# An antibody Fv against an SsgA family regulator

The target was an SsgA family sporulation and cell division regulator from Streptomycetaceae: MDLITARTTMQLRTGVDTVVPVTAECSYSTADPFAVRCQFPGERDSVDWVFGRDLLARGLTAGCGDGDVHIAPADRQNVYIAVAGPNGVALLVASVSDLVDFLTRSYALVPKGTEGAHIDWDACIDRLLASPS

The starting binder was an antibody Fv: VH: EVKLVESGGGLVQPGGSLTLSCATSGFTFSSYIMYWVRQTPEKRLEWVAYIDKFIGVQYYSDAVKGRFTISRDNAKNTLFLQMSRLKSEDTAVYYCARFDDNALDYWGQGTSVTVSS VL: DVVMTQTPLSLPVSLGDQASISCRSSQSLLAFDGETNLHWYLQKPGQSPKLLIYKVSNRASGVPDRFSGSGSGTDFTLKISRVEAEDLGVYFCSQVQLYGEITFGGGTKLEIK

Predicted structure:
Amino acid sequence: MDLITARTTMQLRTGVDTVVPVTAECSYSTADPFAVRCQFPGERDSVDWVFGRDLLARGLTAGCGDGDVHIAPADRQNVYIAVAGPNGVALLVASVSDLVDFLTRSYALVPKGTEGAHIDWDACIDRLLASPS
Amino acid sequence: EVKLVESGGGLVQPGGSLTLSCATSGFTFSSYIMYWVRQTPEKRLEWVAYIDKFIGVQYYSDAVKGRFTISRDNAKNTLFLQMSRLKSEDTAVYYCARFDDNALDYWGQGTSVTVSS
Amino acid sequence: DVVMTQTPLSLPVSLGDQASISCRSSQSLLAFDGETNLHWYLQKPGQSPKLLIYKVSNRASGVPDRFSGSGSGTDFTLKISRVEAEDLGVYFCSQVQLYGEITFGGGTKLEIK
């Protein structure tokens, strides 16, 4: 078993007083052991966001960010996830308990500090040496 | 060198108001979560409030929620604590502190607040 | 709420003695990510607290190696192998919860016999 999945409902802020519930389908794979993927299905396209696993975990204690992604507690039950883009900031509110359950399962699968054991370093080096860039 | 300097403490009557400030230097202030922590006359340490670095979300302990307001001015590298409806239980030395990697790695010298009639 | 209990309240020592300070939490401090955010601070006389040990056993910058931290779960210990005069003061343990709630132990005063 090399994949953890969970579904959670988040609140997307669309205006000053307006929020819309959205379904997030979150996943963690041993093939990408430092990252969490959250997919938001739409009518035509899904939207995918990729977060550092440890960034998400730290954001549940106190605010942290990396690049365009920031995660911080909203209250004792909820967490803000803010993603900055060219057209502004997308703000989501997510359940702390749902994220803790998901992350707990991911850390049971790949303990913190052991992520490197799941990376094929020889294949990564071969790709870098073969890359034209 | 990281430096945190609190000011604005003093003697105030119950029900009164006071604003503390913390001037910082030696680090990129806007990149850090900042805390106010107080030390009671019995020498107990208690967290009071903190403010995040991204969108300025404010967090309060139950003891001060609704009475205190934490804020920051990143242009002036300054943290603030506005205290209102002060009680005798708020008597303490107030420290500002920088939060990094889940610890308070630098503290100021503190400013004393006494709430007494 | 997590309650942090330190013992002893006061620890009289002679210079050169070994000292040991206990911190116990009301619940396990092992977080869901496998980290333990148990920290130690030293407040020397007339000074503000200063970070001494972070995440159970890591010495902060400039902290001498005569200080060591250990423990897991609910039971933690700070040891000083040879007490020096500059080590005197009050030692506090702390932890941080989800939502950024920090709670501190009641303190242990290290003082000369």

The site centred on target residues Leu60 to Gly63, where a helix ran into a strand. On one side, VL met a hydrophobic patch around Val100, Leu103 and Tyr107, edged by Lys112. On the other, VH faced His70, Pro73 and Tyr80, and both chains reached Arg76.

Binder residues are marked VH or VL and numbered sequentially along each chain; unmarked residues belong to the target. All structures and outcomes here were computed, and none came from an experiment. Each variant was built on and compared with the template, the best design up to that point.

## The centre of the site

The first variant combined VL leucine 98 to phenylalanine with VL glutamate 101 to isoleucine. The leucine had rested on Leu60, and the glutamate had formed a salt bridge with Arg76. The prediction classed the pair as strongly affinity-reducing, and it was dropped. No reliable binding arrangement emerged, so crowding near Leu60 and loss of the charge pair remained only possible causes.

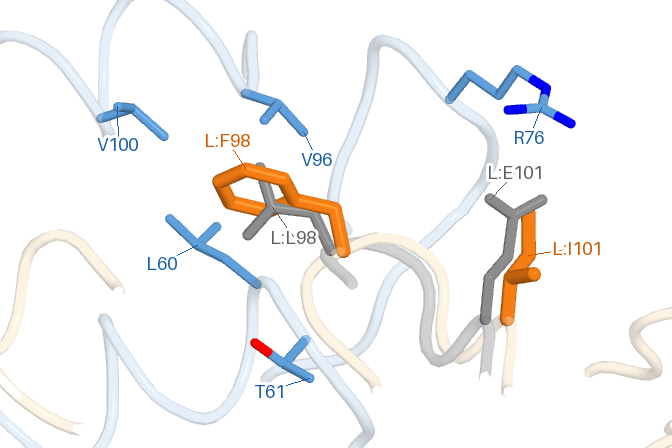
VL leucine 98 to phenylalanine and glutamate 101 to isoleucine near Leu60 and Arg76, with old side chains gray, new ones orange and target residues blue. Dashes in these pictures mark polar contacts in a single prediction; some don't hold up in repeat predictions, and the text doesn't count them.

VH isoleucine 33 to valine came with VH phenylalanine 99 to tryptophan. The isoleucine had touched Ala62 and Gly63, and the phenylalanine Ala62. For this pair, predicted binding improved, and the variant became the template. The valine kept only Gly63, while the larger indole covered Thr61 and Ala62. Redistributing bulk may have improved the fit over these small residues, though neither substitution could be credited alone.

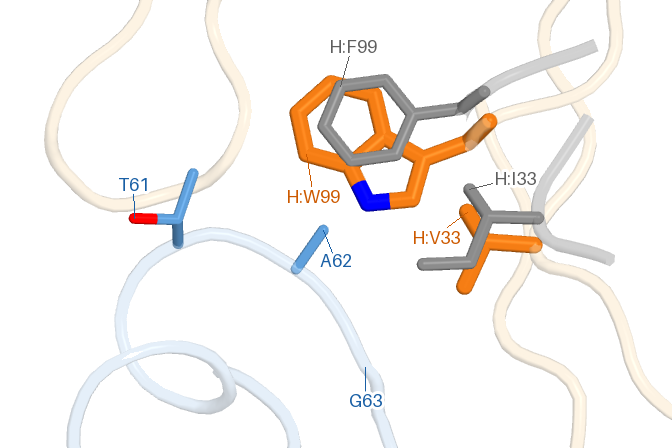
VH isoleucine 33 to valine and phenylalanine 99 to tryptophan beside Thr61, Ala62 and Gly63.

## The flanking strands and helices

VH valine 57 to proline altered a CDR-H2 residue lying against Tyr80. Following this substitution, the target was predicted to be bound better than by the template, and the proline was carried forward. It still touched Tyr80, although VH Lys53 left Cys64 and VH Phe54 left His70 and Ala82. The contacts did not explain the gain; proline may have steadied a favorable loop shape.

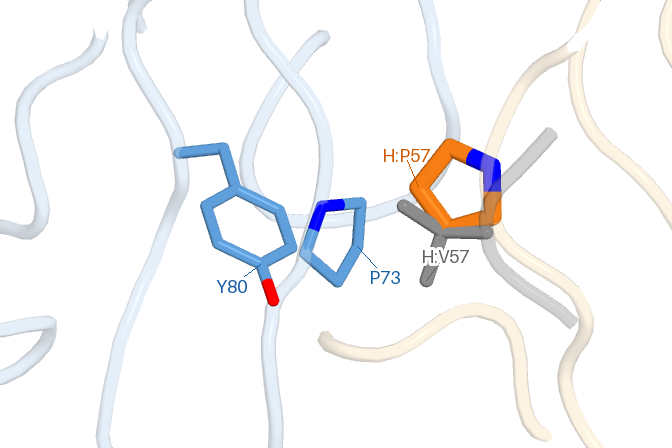
VH valine 57 to proline beside Pro73 and Tyr80.

VL phenylalanine 32 to leucine was paired with VL valine 96 to aspartate. The ring had spanned Ala57, Leu60, Val100, Leu103 and Tyr107, while the valine only grazed Thr61. The computed classification was strongly affinity-reducing. The leucine no longer reached Ala57 or Leu60, and the aspartate stayed marginal against Thr61. VH Tyr50 lost Ala62 and moved its hydrogen bond from the Thr61 backbone to that of Pro73, which VH Tyr59 released. Poorer hydrophobic coverage or a poorly solvated charge could have been responsible.

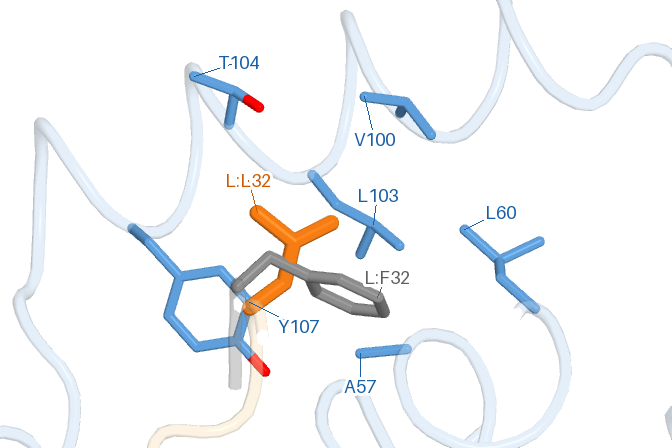
VL phenylalanine 32 to leucine near Leu60, Val100, Leu103 and Tyr107, with the old binder laid onto the new pose.

VH isoleucine 55 to methionine and VH asparagine 102 to tyrosine replaced residues that had no lasting target contact. Here modelled binding stayed about where it was, and the template was kept. The methionine remained free, the tyrosine lay against Arg58 and Thr61, and VL Asp33 added packing against Lys112. The extra contact apparently brought little net benefit.

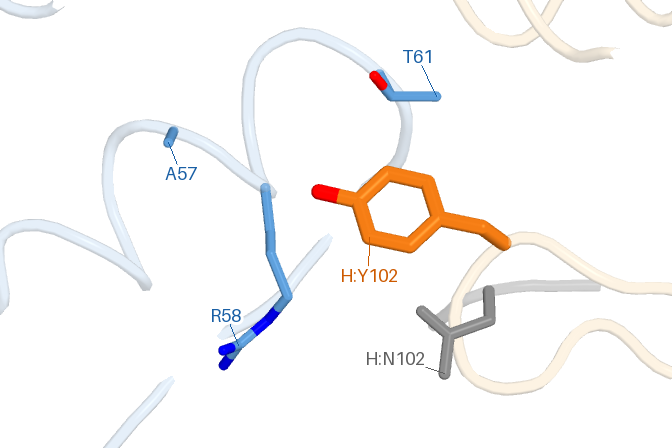
VH asparagine 102 to tyrosine near Ala57, Arg58 and Thr61.

VH tyrosine 59 to serine changed a residue that lay against Pro73 and hydrogen-bonded to its backbone. After this substitution, the target was expected to be bound less well than by the template. The serine made no stable contact, and VH Tyr50 lost Thr61 and Ala62. New contacts from VH Phe54 to His70 and VH Pro57 to Pro73 did not compensate. Serine was probably too short to place its hydroxyl where the ring had held one.

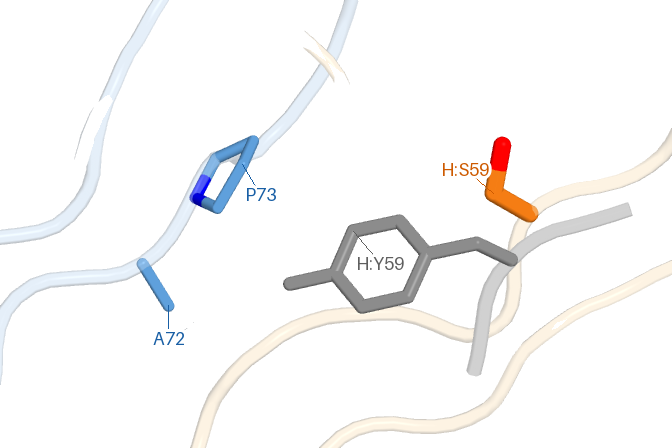
VH tyrosine 59 to serine beside Ala72 and Pro73.

VH tyrosine 59 to phenylalanine revisited that Pro73 contact, together with VL aspartate 33 to tryptophan. The aspartate had touched Tyr107 and formed a salt bridge with Lys112. This variant was predicted to be strongly affinity-reducing. The phenylalanine lay along Pro73, Ala74 and Asp75 without the hydrogen bond, and the tryptophan met Ala57 and Tyr107 without the salt bridge. VH Tyr50 again lost Thr61 and Ala62. Added packing seemed a poor exchange for polar bonds, although the two effects could not be separated.

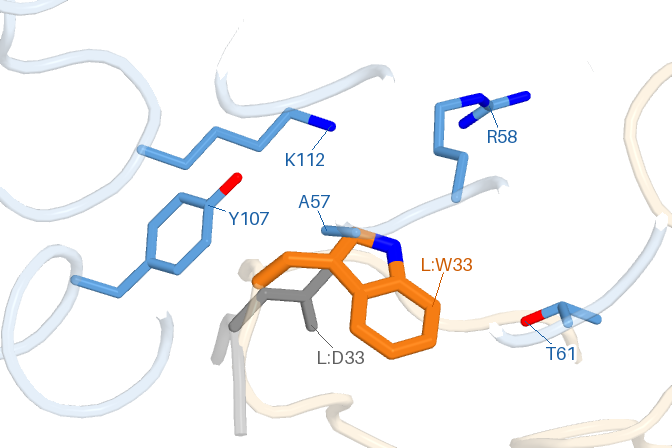
VL aspartate 33 to tryptophan near Ala57, Tyr107 and Lys112.

## The CDR-H1 and CDR-L1 surfaces

VH valine 33 to phenylalanine enlarged the side chain over Gly63. In this case, predicted binding became much worse. The ring reached Gly63, Cys64 and Ala72, but the Fv shifted, separating VH Tyr50 from Thr61 and Ala62 and VH Trp99 from Thr61. The position appeared to have room for valine or isoleucine, whereas an aromatic ring displaced the central contacts.

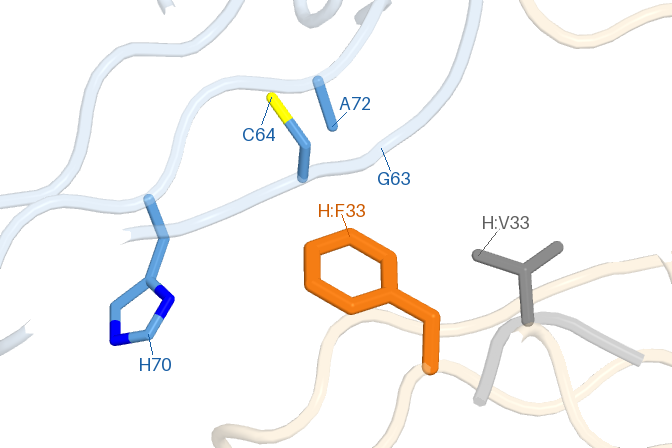
VH valine 33 to phenylalanine near Gly63, Cys64, His70 and Ala72.

VL alanine 31 to serine changed a residue with no persistent target contact. Following it, the target was predicted to be bound about as well as by the template, which was retained. The serine also stayed clear of the target, which probably explained its lack of effect.

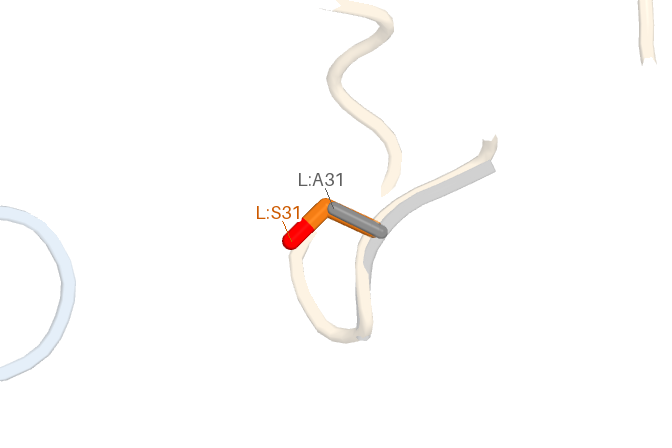
VL alanine 31 to serine, with no target residue close enough to be drawn.

VL phenylalanine 32 to arginine was combined with VL leucine 98 to glutamate. Both original residues had touched Leu60, and the ring had covered the adjoining hydrophobic patch. The computed verdict was strongly affinity-reducing. The complex could not be modelled with confidence; placing charged groups against a nonpolar surface was a plausible cause.

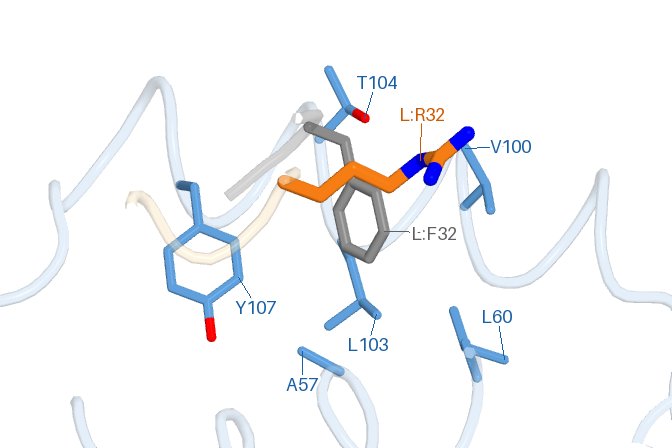
VL phenylalanine 32 to arginine near Ala57, Leu60, Val100, Leu103 and Tyr107.

## The hydrogen bonds of CDR-L3 and CDR-H2

VL glycine 100 to histidine added a side chain where the binder's backbone bonded to that of Thr61. With this substitution, modelled binding got worse. The bond survived and the histidine touched Pro73, but VH Tyr59 lost its packing there. The salt bridge from VH Asp62 to Arg76 also disappeared, and VH Tyr50 switched its hydrogen bond from Thr61 to Gly63. The added bulk seemed to disturb the neighboring VH contacts.

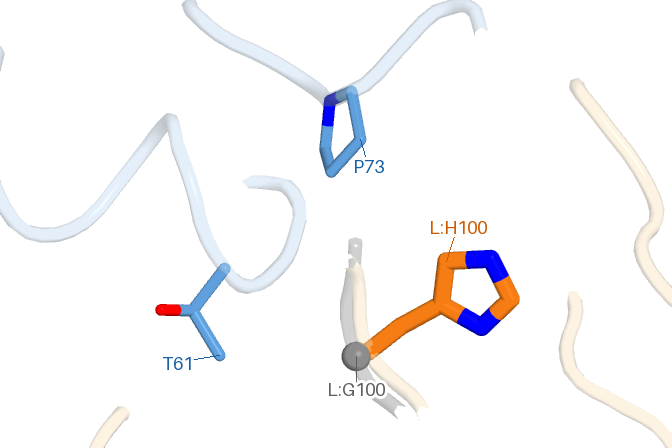
VL glycine 100 to histidine beside Thr61 and Pro73.

VH aspartate 52 to serine replaced a hydrogen-bond partner of His70. After the change, the target was expected to be held less well than by the template. The serine merely brushed Gly63, and no other contacts changed, suggesting that the carboxylate's bond to His70 mattered in itself.

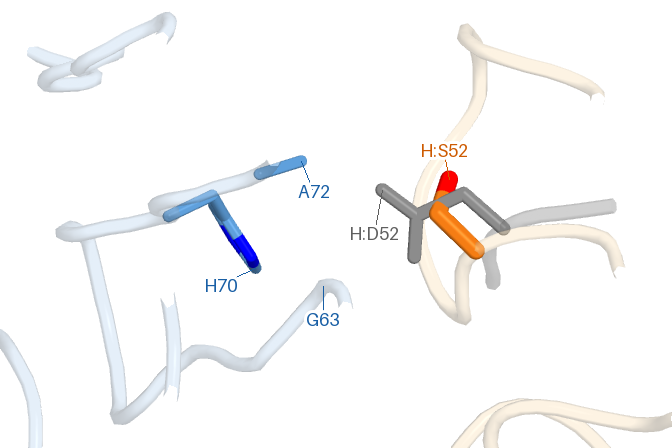
VH aspartate 52 to serine near Gly63, His70 and Ala72.

VL leucine 98 to tyrosine came with VL tyrosine 99 to glutamine. The leucine had touched Leu60, while the original tyrosine lay across Pro73, Asp75 and Arg76 and made a backbone-to-backbone bond with Leu60. The pair was classed as strongly affinity-reducing in the prediction. The new tyrosine met Val100 instead of Leu60. The glutamine kept the backbone bond and the Arg76 contact, and bonded to the Asp75 backbone, but no longer packed against Pro73 or Asp75. Lost packing at either position may have outweighed the new polar contact.

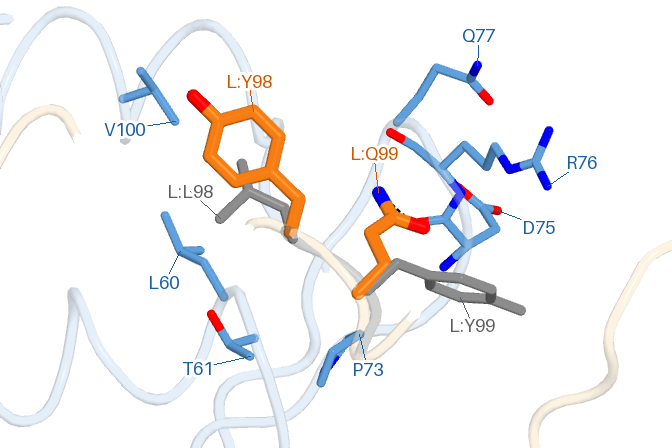
VL leucine 98 to tyrosine and tyrosine 99 to glutamine near Leu60, Pro73, Asp75, Arg76 and Val100.

VL glycine 100 to leucine placed a branched, nonpolar side chain at the backbone link to Thr61. Here predicted binding became much worse. No dependable pose was available to show why, but the result, together with that for histidine, suggested a need for glycine's small size or backbone freedom.

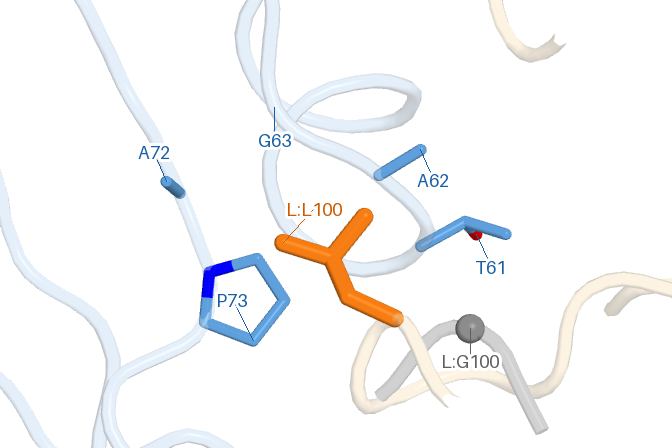
VL glycine 100 to leucine near Thr61, Ala62 and Pro73.

## The whole interface

The best design carried VH isoleucine 33 to valine, VH valine 57 to proline and VH phenylalanine 99 to tryptophan, with VL unchanged. It was predicted to bind far better than the starting Fv, through a confidently modelled interface.

Its sequence was: VH: EVKLVESGGGLVQPGGSLTLSCATSGFTFSSYVMYWVRQTPEKRLEWVAYIDKFIGPQYYSDAVKGRFTISRDNAKNTLFLQMSRLKSEDTAVYYCARWDDNALDYWGQGTSVTVSS VL: DVVMTQTPLSLPVSLGDQASISCRSSQSLLAFDGETNLHWYLQKPGQSPKLLIYKVSNRASGVPDRFSGSGSGTDFTLKISRVEAEDLGVYFCSQVQLYGEITFGGGTKLEIK

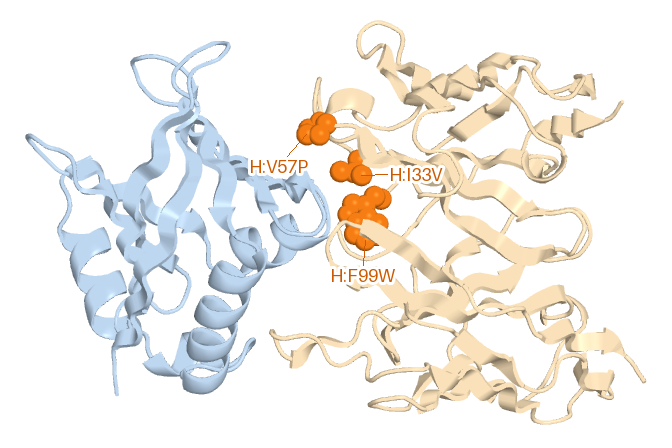
The final complex, with the target pale blue, the binder pale orange and the side chains that differ from the start as orange spheres.

On the helical side, the predictions favored an aromatic ring at VL 32 and leucine at VL 98 around Leu60. Near Pro73 they favored tyrosines at VH 59 and VL 99, with glycine at VL 100 bonding to the Thr61 backbone. The preferred design set acidic groups around the edge: VH Asp52 at His70, VH Asp62 and VL Glu101 at Arg76, and VL Asp33 and Glu35 at Lys112. Of these residues, only VH Asp52, VH Tyr59 and VL Gly100 were tested singly.

Over Thr61 to Gly63, the predictions favored a compact VH Val33 together with a broad VH Trp99, and beside Tyr80 they favored proline at VH 57. They disfavored bulk at VH 33 or VL 100, along with variants that put charge on the hydrophobic patch or traded salt bridges for nonpolar side chains. Extra contacts alone did not improve predicted affinity, and many poorer variants gained some while loosening the hold of VH Tyr50 on Thr61 or Ala62.